The binder covered a largely helical surface of bacterial uS15, a protein of the small ribosomal subunit. On this surface, isoleucine, leucine and valine side chains lay among positively charged arginines and lysines.

Target sequence: MSKVNDPSLNKLLKHDKDTGSSEAQIISMTGRINQLNEHFKHHKHDQASRRGLIKIVGKRRRLLKYLKSNDSDKYEQVIKSLDIRG

The starting design was a 66-residue minibinder that met the target with helices 1 and 3.

Starting sequence: SAEELLDEFDAVLQSAEDSTPEEIIAKASSLIDKMKKELEENGPLAEISFNLKVLINFKESVEADQ

Structure prediction before any mutation:
Amino acid sequence: MSKVNDPSLNKLLKHDKDTGSSEAQIISMTGRINQLNEHFKHHKHDQASRRGLIKIVGKRRRLLKYLKSNDSDKYEQVIKSLDIRG
Amino acid sequence: SAEELLDEFDAVLQSAEDSTPEEIIAKASSLIDKMKKELEENGPLAEISFNLKVLINFKESVEADQ
């Protein structure tokens, strides 16, 4: 089931926002997760950010599974792009 | 398998609200070991490497709250 990444919906989202595709959302979420990871190295007591991390990691995982199932080439490109930062 | 470890990672994090810190730390520690072993035996898999880094920091954050 690919209803979230339906081409018609993607086209509408891209017109409304510069980055409406699943890969753009994954890249944005990964950047925020990386920021939280660096934050936690120095601020291990920030419980509010920890709850935010739980939510965004879950959302990112669901989008990654969706992308892998619907466009494995793009999934690999996204994963490769994220791994370079790592 | 890598997909099973990625699903387990999500489950550990989602269960954090319903688990004691000790339970979370035990689950996270076990999964960290499994993910490290997966990377050594089957080579780099970017999602595993990334989630391992996240899981280590998450565990340390939970430990600090105790």

All structures and binding effects described here were computed rather than measured, and they may be mistaken. Each step applied one or two swaps to the parent, meaning the best design up to that point.

## Step 1: F50Y and K53I

With F50Y and K53I made in helix 3, recognition of the target was predicted to deteriorate sharply. Binder F50 had rested against target T30, I33, N34 and R60. Tyrosine stayed against I33 and R60 and hydrogen-bonded to N34, but left T30. Isoleucine gave up the lysine's marginal contacts with target N34, N37 and G86, and binder E3 lost its salt bridge to target R61. The added hydroxyl may have fitted this partly nonpolar site poorly, although neither swap was tested alone. Both were discarded.

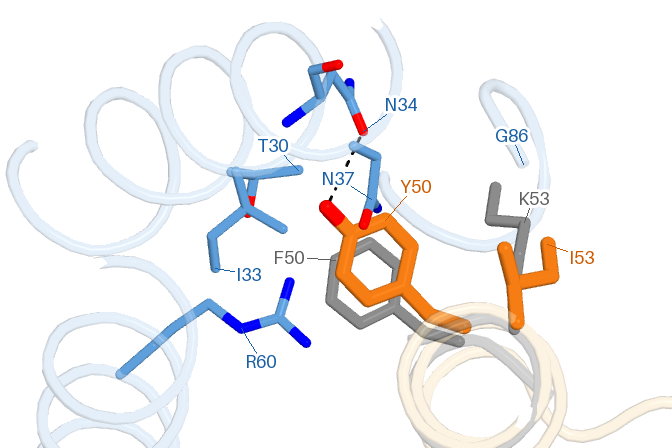
F50Y and K53I are shown with target T30, I33, N34, N37, R60 and G86, with old side chains gray, new ones orange and target residues blue. Throughout, dashed lines are the polar contacts of just the one model drawn; the text follows the consensus of the predictions, so the two can differ.

## Step 2: Q14E

Judged against the parent, the Q14E variant's predicted hold was neither firmer nor looser. The helix 1 glutamine had only grazed target I54 and G58, and glutamate found no lasting partner. Target R61 gained a salt bridge with binder D10 while losing that with binder E47, perhaps an even exchange. Q14 was retained.

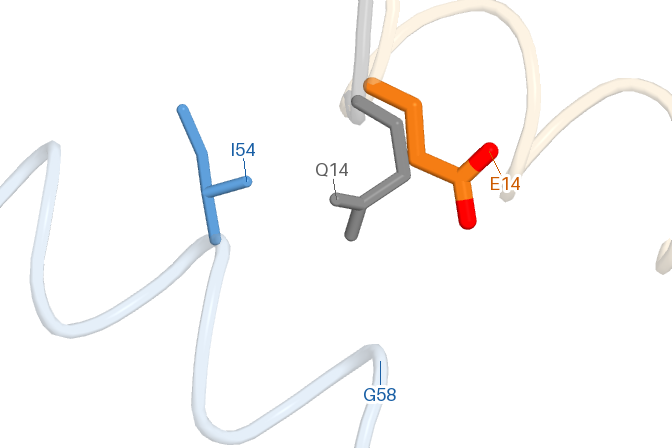
Q14E is shown beside target I54 and G58.

## Step 3: K37A

Our model estimated that K37A left binding essentially unchanged. Neither lysine nor alanine at this helix 2 position engaged the target consistently, which probably explained the indifference, although binder A46 lost touch with target D83. The swap was not kept.

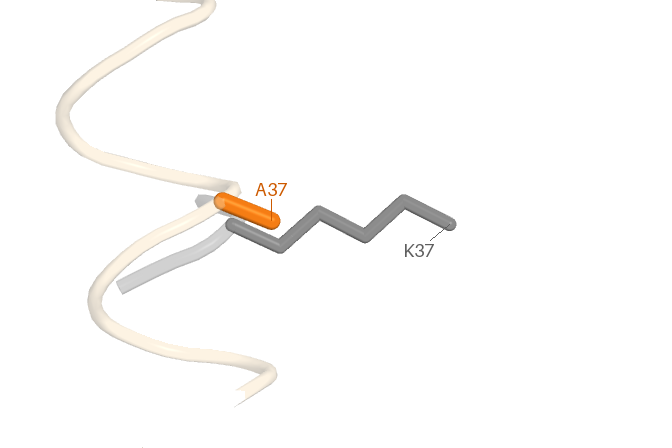
K37A is shown with no target residue near enough to draw.

## Step 4: L13F and F58Q

Applied to the parent, L13F and F58Q strongly disfavored predicted binding. In helix 1, position 13 exchanged target V57 for I54. In helix 3, F58 had lain against target R50 and I54, whereas glutamine hydrogen-bonded to R50 and shifted to target F40 and L53. Hydrogen bonding by binder E47 and S61 also suffered. Replacing a broad aromatic face with a polar amide was plausibly costly, but the bulkier residue 13 could have contributed. The parent stood.

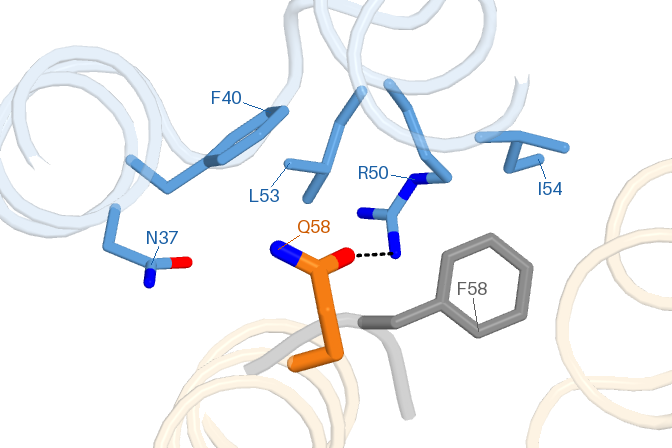
F58Q is shown among target N37, F40, R50, L53 and I54.

## Step 5: L13M

With L13M present, the binder's hold on the target was expected to tighten. Leucine had contacted only target V57, while methionine reached L53 and I54 as well. Its flexible, unbranched chain probably followed this hydrophobic patch better than branched leucine or the rigid phenylalanine of step 4. Although binder E47 lost contact with target L64, the variant became the parent.

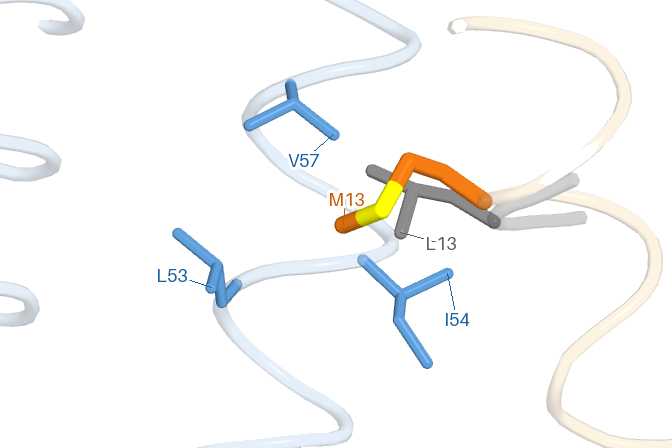
L13M is shown with target L53, I54 and V57.

## Step 6: E3D and D10E

The helix 1 swaps E3D and D10E reduced predicted affinity for the target. The shorter D3 preserved salt bridges with target R61 and K68. The longer E10 left R61 to lie against target G58 and pair with target R62. Since charge was conserved and helix 3 even gained interactions, the contacts did not explain the decline. Neither swap was kept.

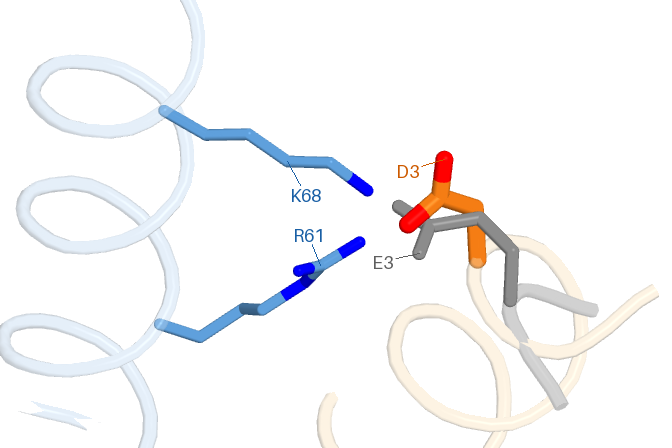
E3D is shown beside target R61 and K68.

## Step 7: F58D and D65L

Once F58D and D65L were made in helix 3, computed recognition deteriorated severely. The variant could not be placed reliably on the target, so its contacts were unknown. In the parent, F58 had covered target R50 and I54, while D65 had paired with R50 and hydrogen-bonded to target H45 and Q47. Putting charge at a packing site and removing it from a polar one may have mismatched both. The pair was rejected.

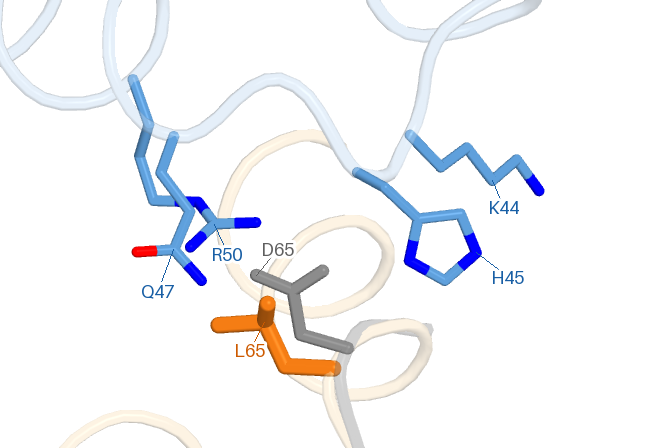
D65L is shown overlaid on the parent's pose, near target K44, H45, Q47 and R50.

## Step 8: L6I

Compared with the parent, the L6I variant had about the same modelled grip. Both isomers leaned on target R61 from helix 1, consistent with arginine's hydrocarbon stem accepting either shape. Among other shifts, binder E47 gained a salt bridge to target R60 but lost its hydrogen bond to target Y75. The parent was unchanged.

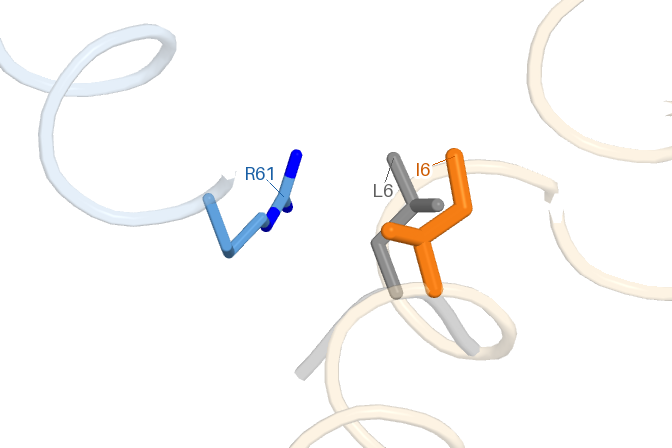
L6I is shown against target R61.

## Step 9: D10V

By our model's estimate, D10V made no appreciable difference to binding. Valine preserved the aspartate's contact with target R61 and added target G58, while binder N57 gained a hydrogen bond to the backbone of target N37. This helix 1 position apparently did not require a negative charge, despite the neighboring arginine. The swap was not adopted at this step.

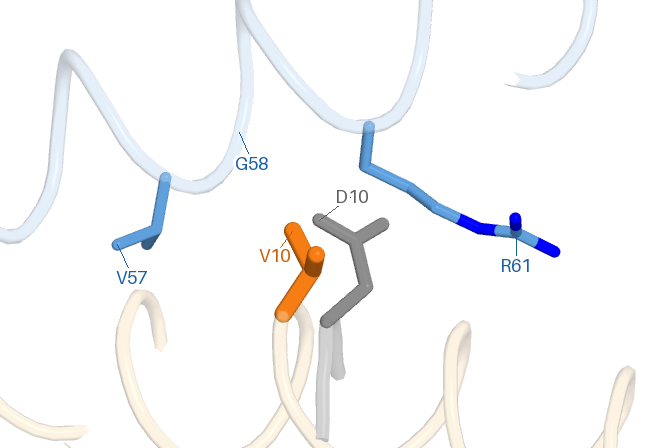
D10V is shown with target V57, G58 and R61.

## Step 10: E47D and N51Q

Introduced into the parent's helix 3, E47D and N51Q disfavored computed binding. Binder E47 had paired with target R61 and hydrogen-bonded to target Y75. Aspartate stayed against target I79 but lost those polar links, pairing with target R60 instead. Binder position 51 made only glancing contact before and after. The acid's shorter reach may have mattered, though its effect was not isolated. Both swaps were dropped.

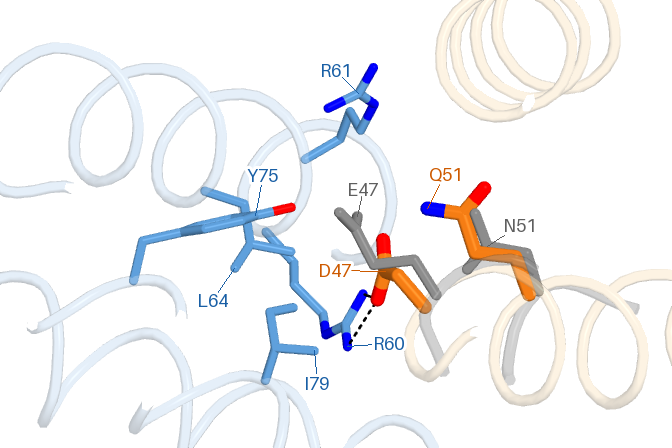
E47D and N51Q are shown with target R60, R61, L64, Y75 and I79.

## Step 11: A46K and F58M

Provided A46K and F58M were both present, the binder's hold was predicted to loosen greatly. Lysine touched target D83, as alanine had, without forming a salt bridge. Methionine kept target I54 but lacked the phenylalanine's contact with target R50. Binder M13 also parted from target L53, and binder E47 from target Y75 and I79. Hydrophobicity alone may not have sufficed at position 58, although A46K could have shared responsibility. The parent remained.

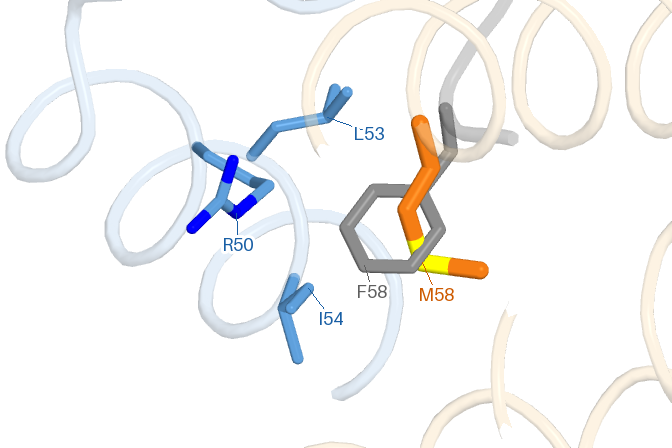
F58M is shown beside target R50, L53 and I54.

## Step 12: L6I and D10V

Together, the L6I and D10V swaps enhanced predicted affinity. Both new side chains lay against target R61, like their predecessors. Binder E3 gained a backbone hydrogen bond with R61, binder E47 a salt bridge to target R60, and binder N57 a hydrogen bond to the backbone of target N37. Binder M13 and E47 lost target V57 and Y75, respectively. Each swap had been neutral alone, so the benefit appeared to need both, perhaps through a closer joint fit around the arginine. This variant became the parent.

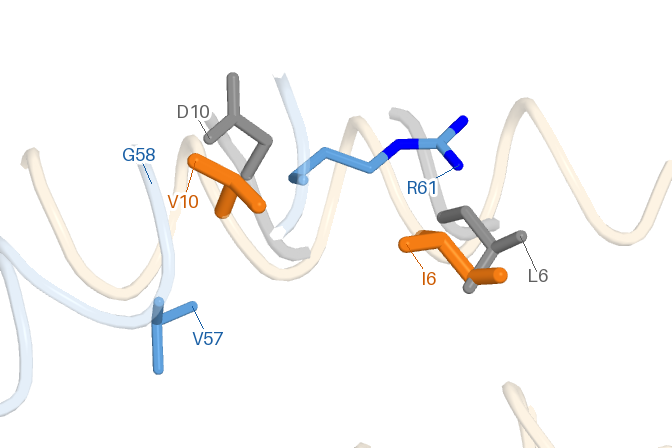
L6I and D10V are shown with target V57, G58 and R61.

## Step 13: E47W and F58D

When E47W and F58D were made, modelled recognition fell steeply, and no dependable binding geometry emerged. The swaps removed the acid that had paired with target R60 and touched I79, along with the ring that had covered target R50 and I54. The resemblance to step 7 pointed toward F58D, without excluding an effect of the bulky tryptophan. Neither was carried forward.

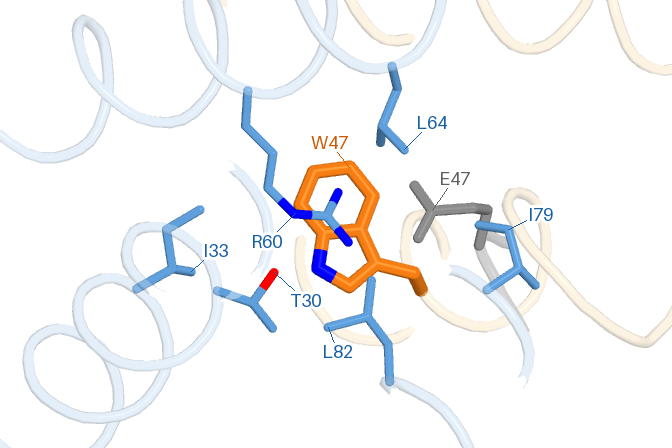
E47W is shown overlaid on the parent's pose, near target T30, I33, R60, L64, I79 and L82.

## Step 14: I6Q and E17L

Set against the parent, the variant carrying I6Q and E17L in helix 1 was predicted to hold about as firmly. Glutamine maintained the contact with target R61. Leucine settled against target R51 and I54, where glutamate had merely brushed I54, and binder M13 regained target V57. The extra packing brought no evident net benefit, and the parent was retained.

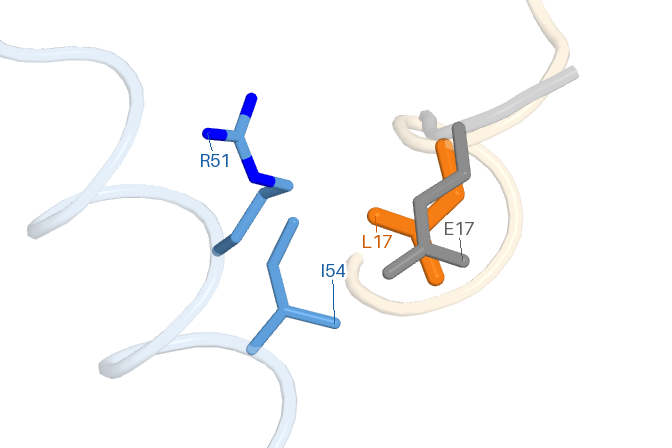
E17L is shown beside target R51 and I54.

## Step 15: A46P and S61Q

Our model estimated that A46P and S61Q, toward opposite ends of helix 3, boosted binding. Proline added target I79 to the existing contact with target D83. Glutamine preserved the serine's hydrogen bonding with target R50 and also reached target F40, although binder N57 lost a hydrogen bond to target N37. Proline can suit the start of a helix, and glutamine offers more reach than serine, so either could have helped. Both entered the parent.

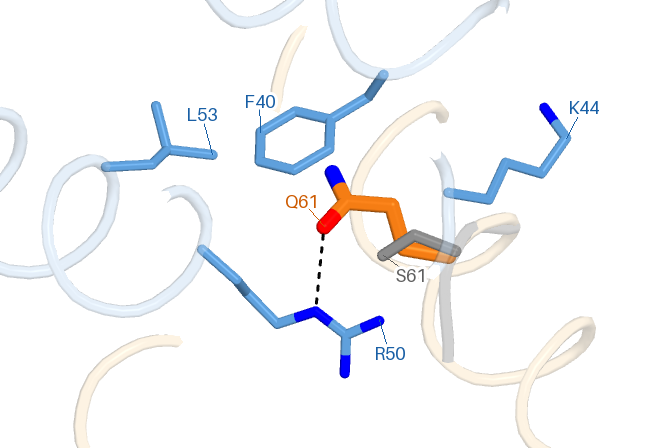
S61Q is shown among target F40, K44, R50 and L53.

## Step 16: P46H

Applied to this parent, P46H was roughly neutral for predicted binding. Histidine stayed against target I79, reached L82 and hydrogen-bonded to target R60 and D83. Neighboring binder E47 switched its salt bridge from target R60 to R61 and traded target I79 for L64. Gains and losses may have balanced, and proline was kept.

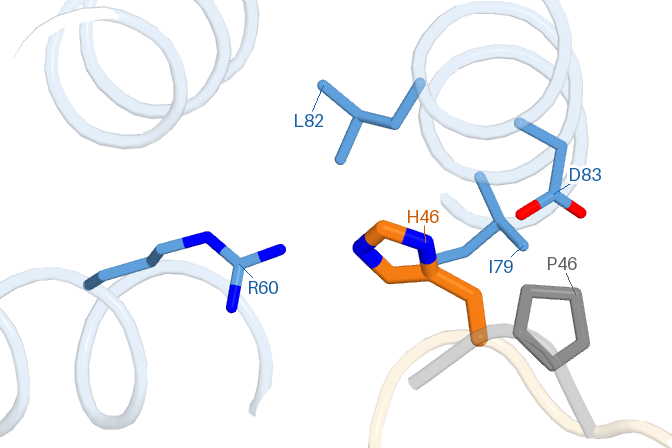
P46H is shown with target R60, I79, L82 and D83.

The best design overall carried L6I, D10V, L13M, A46P and S61Q, and its predicted binding was far better than that of the starting design.

Final sequence: SAEELIDEFVAVMQSAEDSTPEEIIAKASSLIDKMKKELEENGPLPEISFNLKVLINFKEQVEADQ

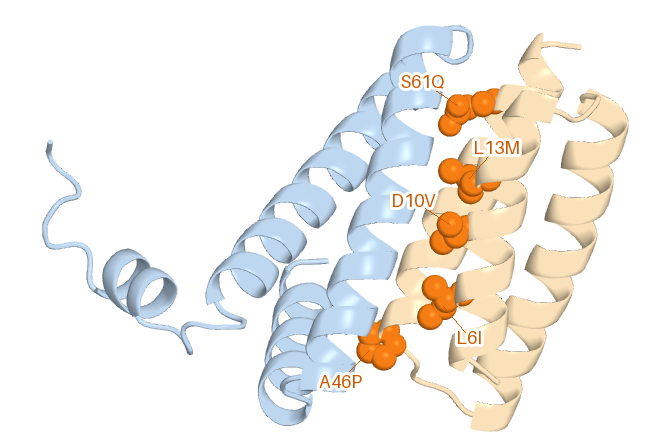
The final complex is shown with the target pale blue, the binder pale orange and the side chains that differ from the start as orange spheres.

Taken together, the predictions favored a binder with well-fitted nonpolar side chains bordered by acids. In helix 3, they favored phenylalanine at position 50, against target T30, I33 and R60, and at 58, against target R50 and I54. In helix 1, they favored flexible methionine at 13, beside target L53 and I54, and the branched pair I6 and V10 against target R61. Proline at 46 and glutamine at 61 were jointly preferred, extending contact to target I79 and F40.

Around this packing, binder E3, D7, E47 and D65 supplied negative charge for target R50, R60, R61, K65 and K68. The predictions argued most consistently against replacing binder F58, since every variant lacking it fared far worse, albeit always with a second swap. They also cautioned, again from paired swaps, against adding a hydroxyl at binder position 50, shortening the acids at 3 or 47, or making 47 or 65 hydrophobic. Additional contacts alone did not assure stronger predicted binding to this surface.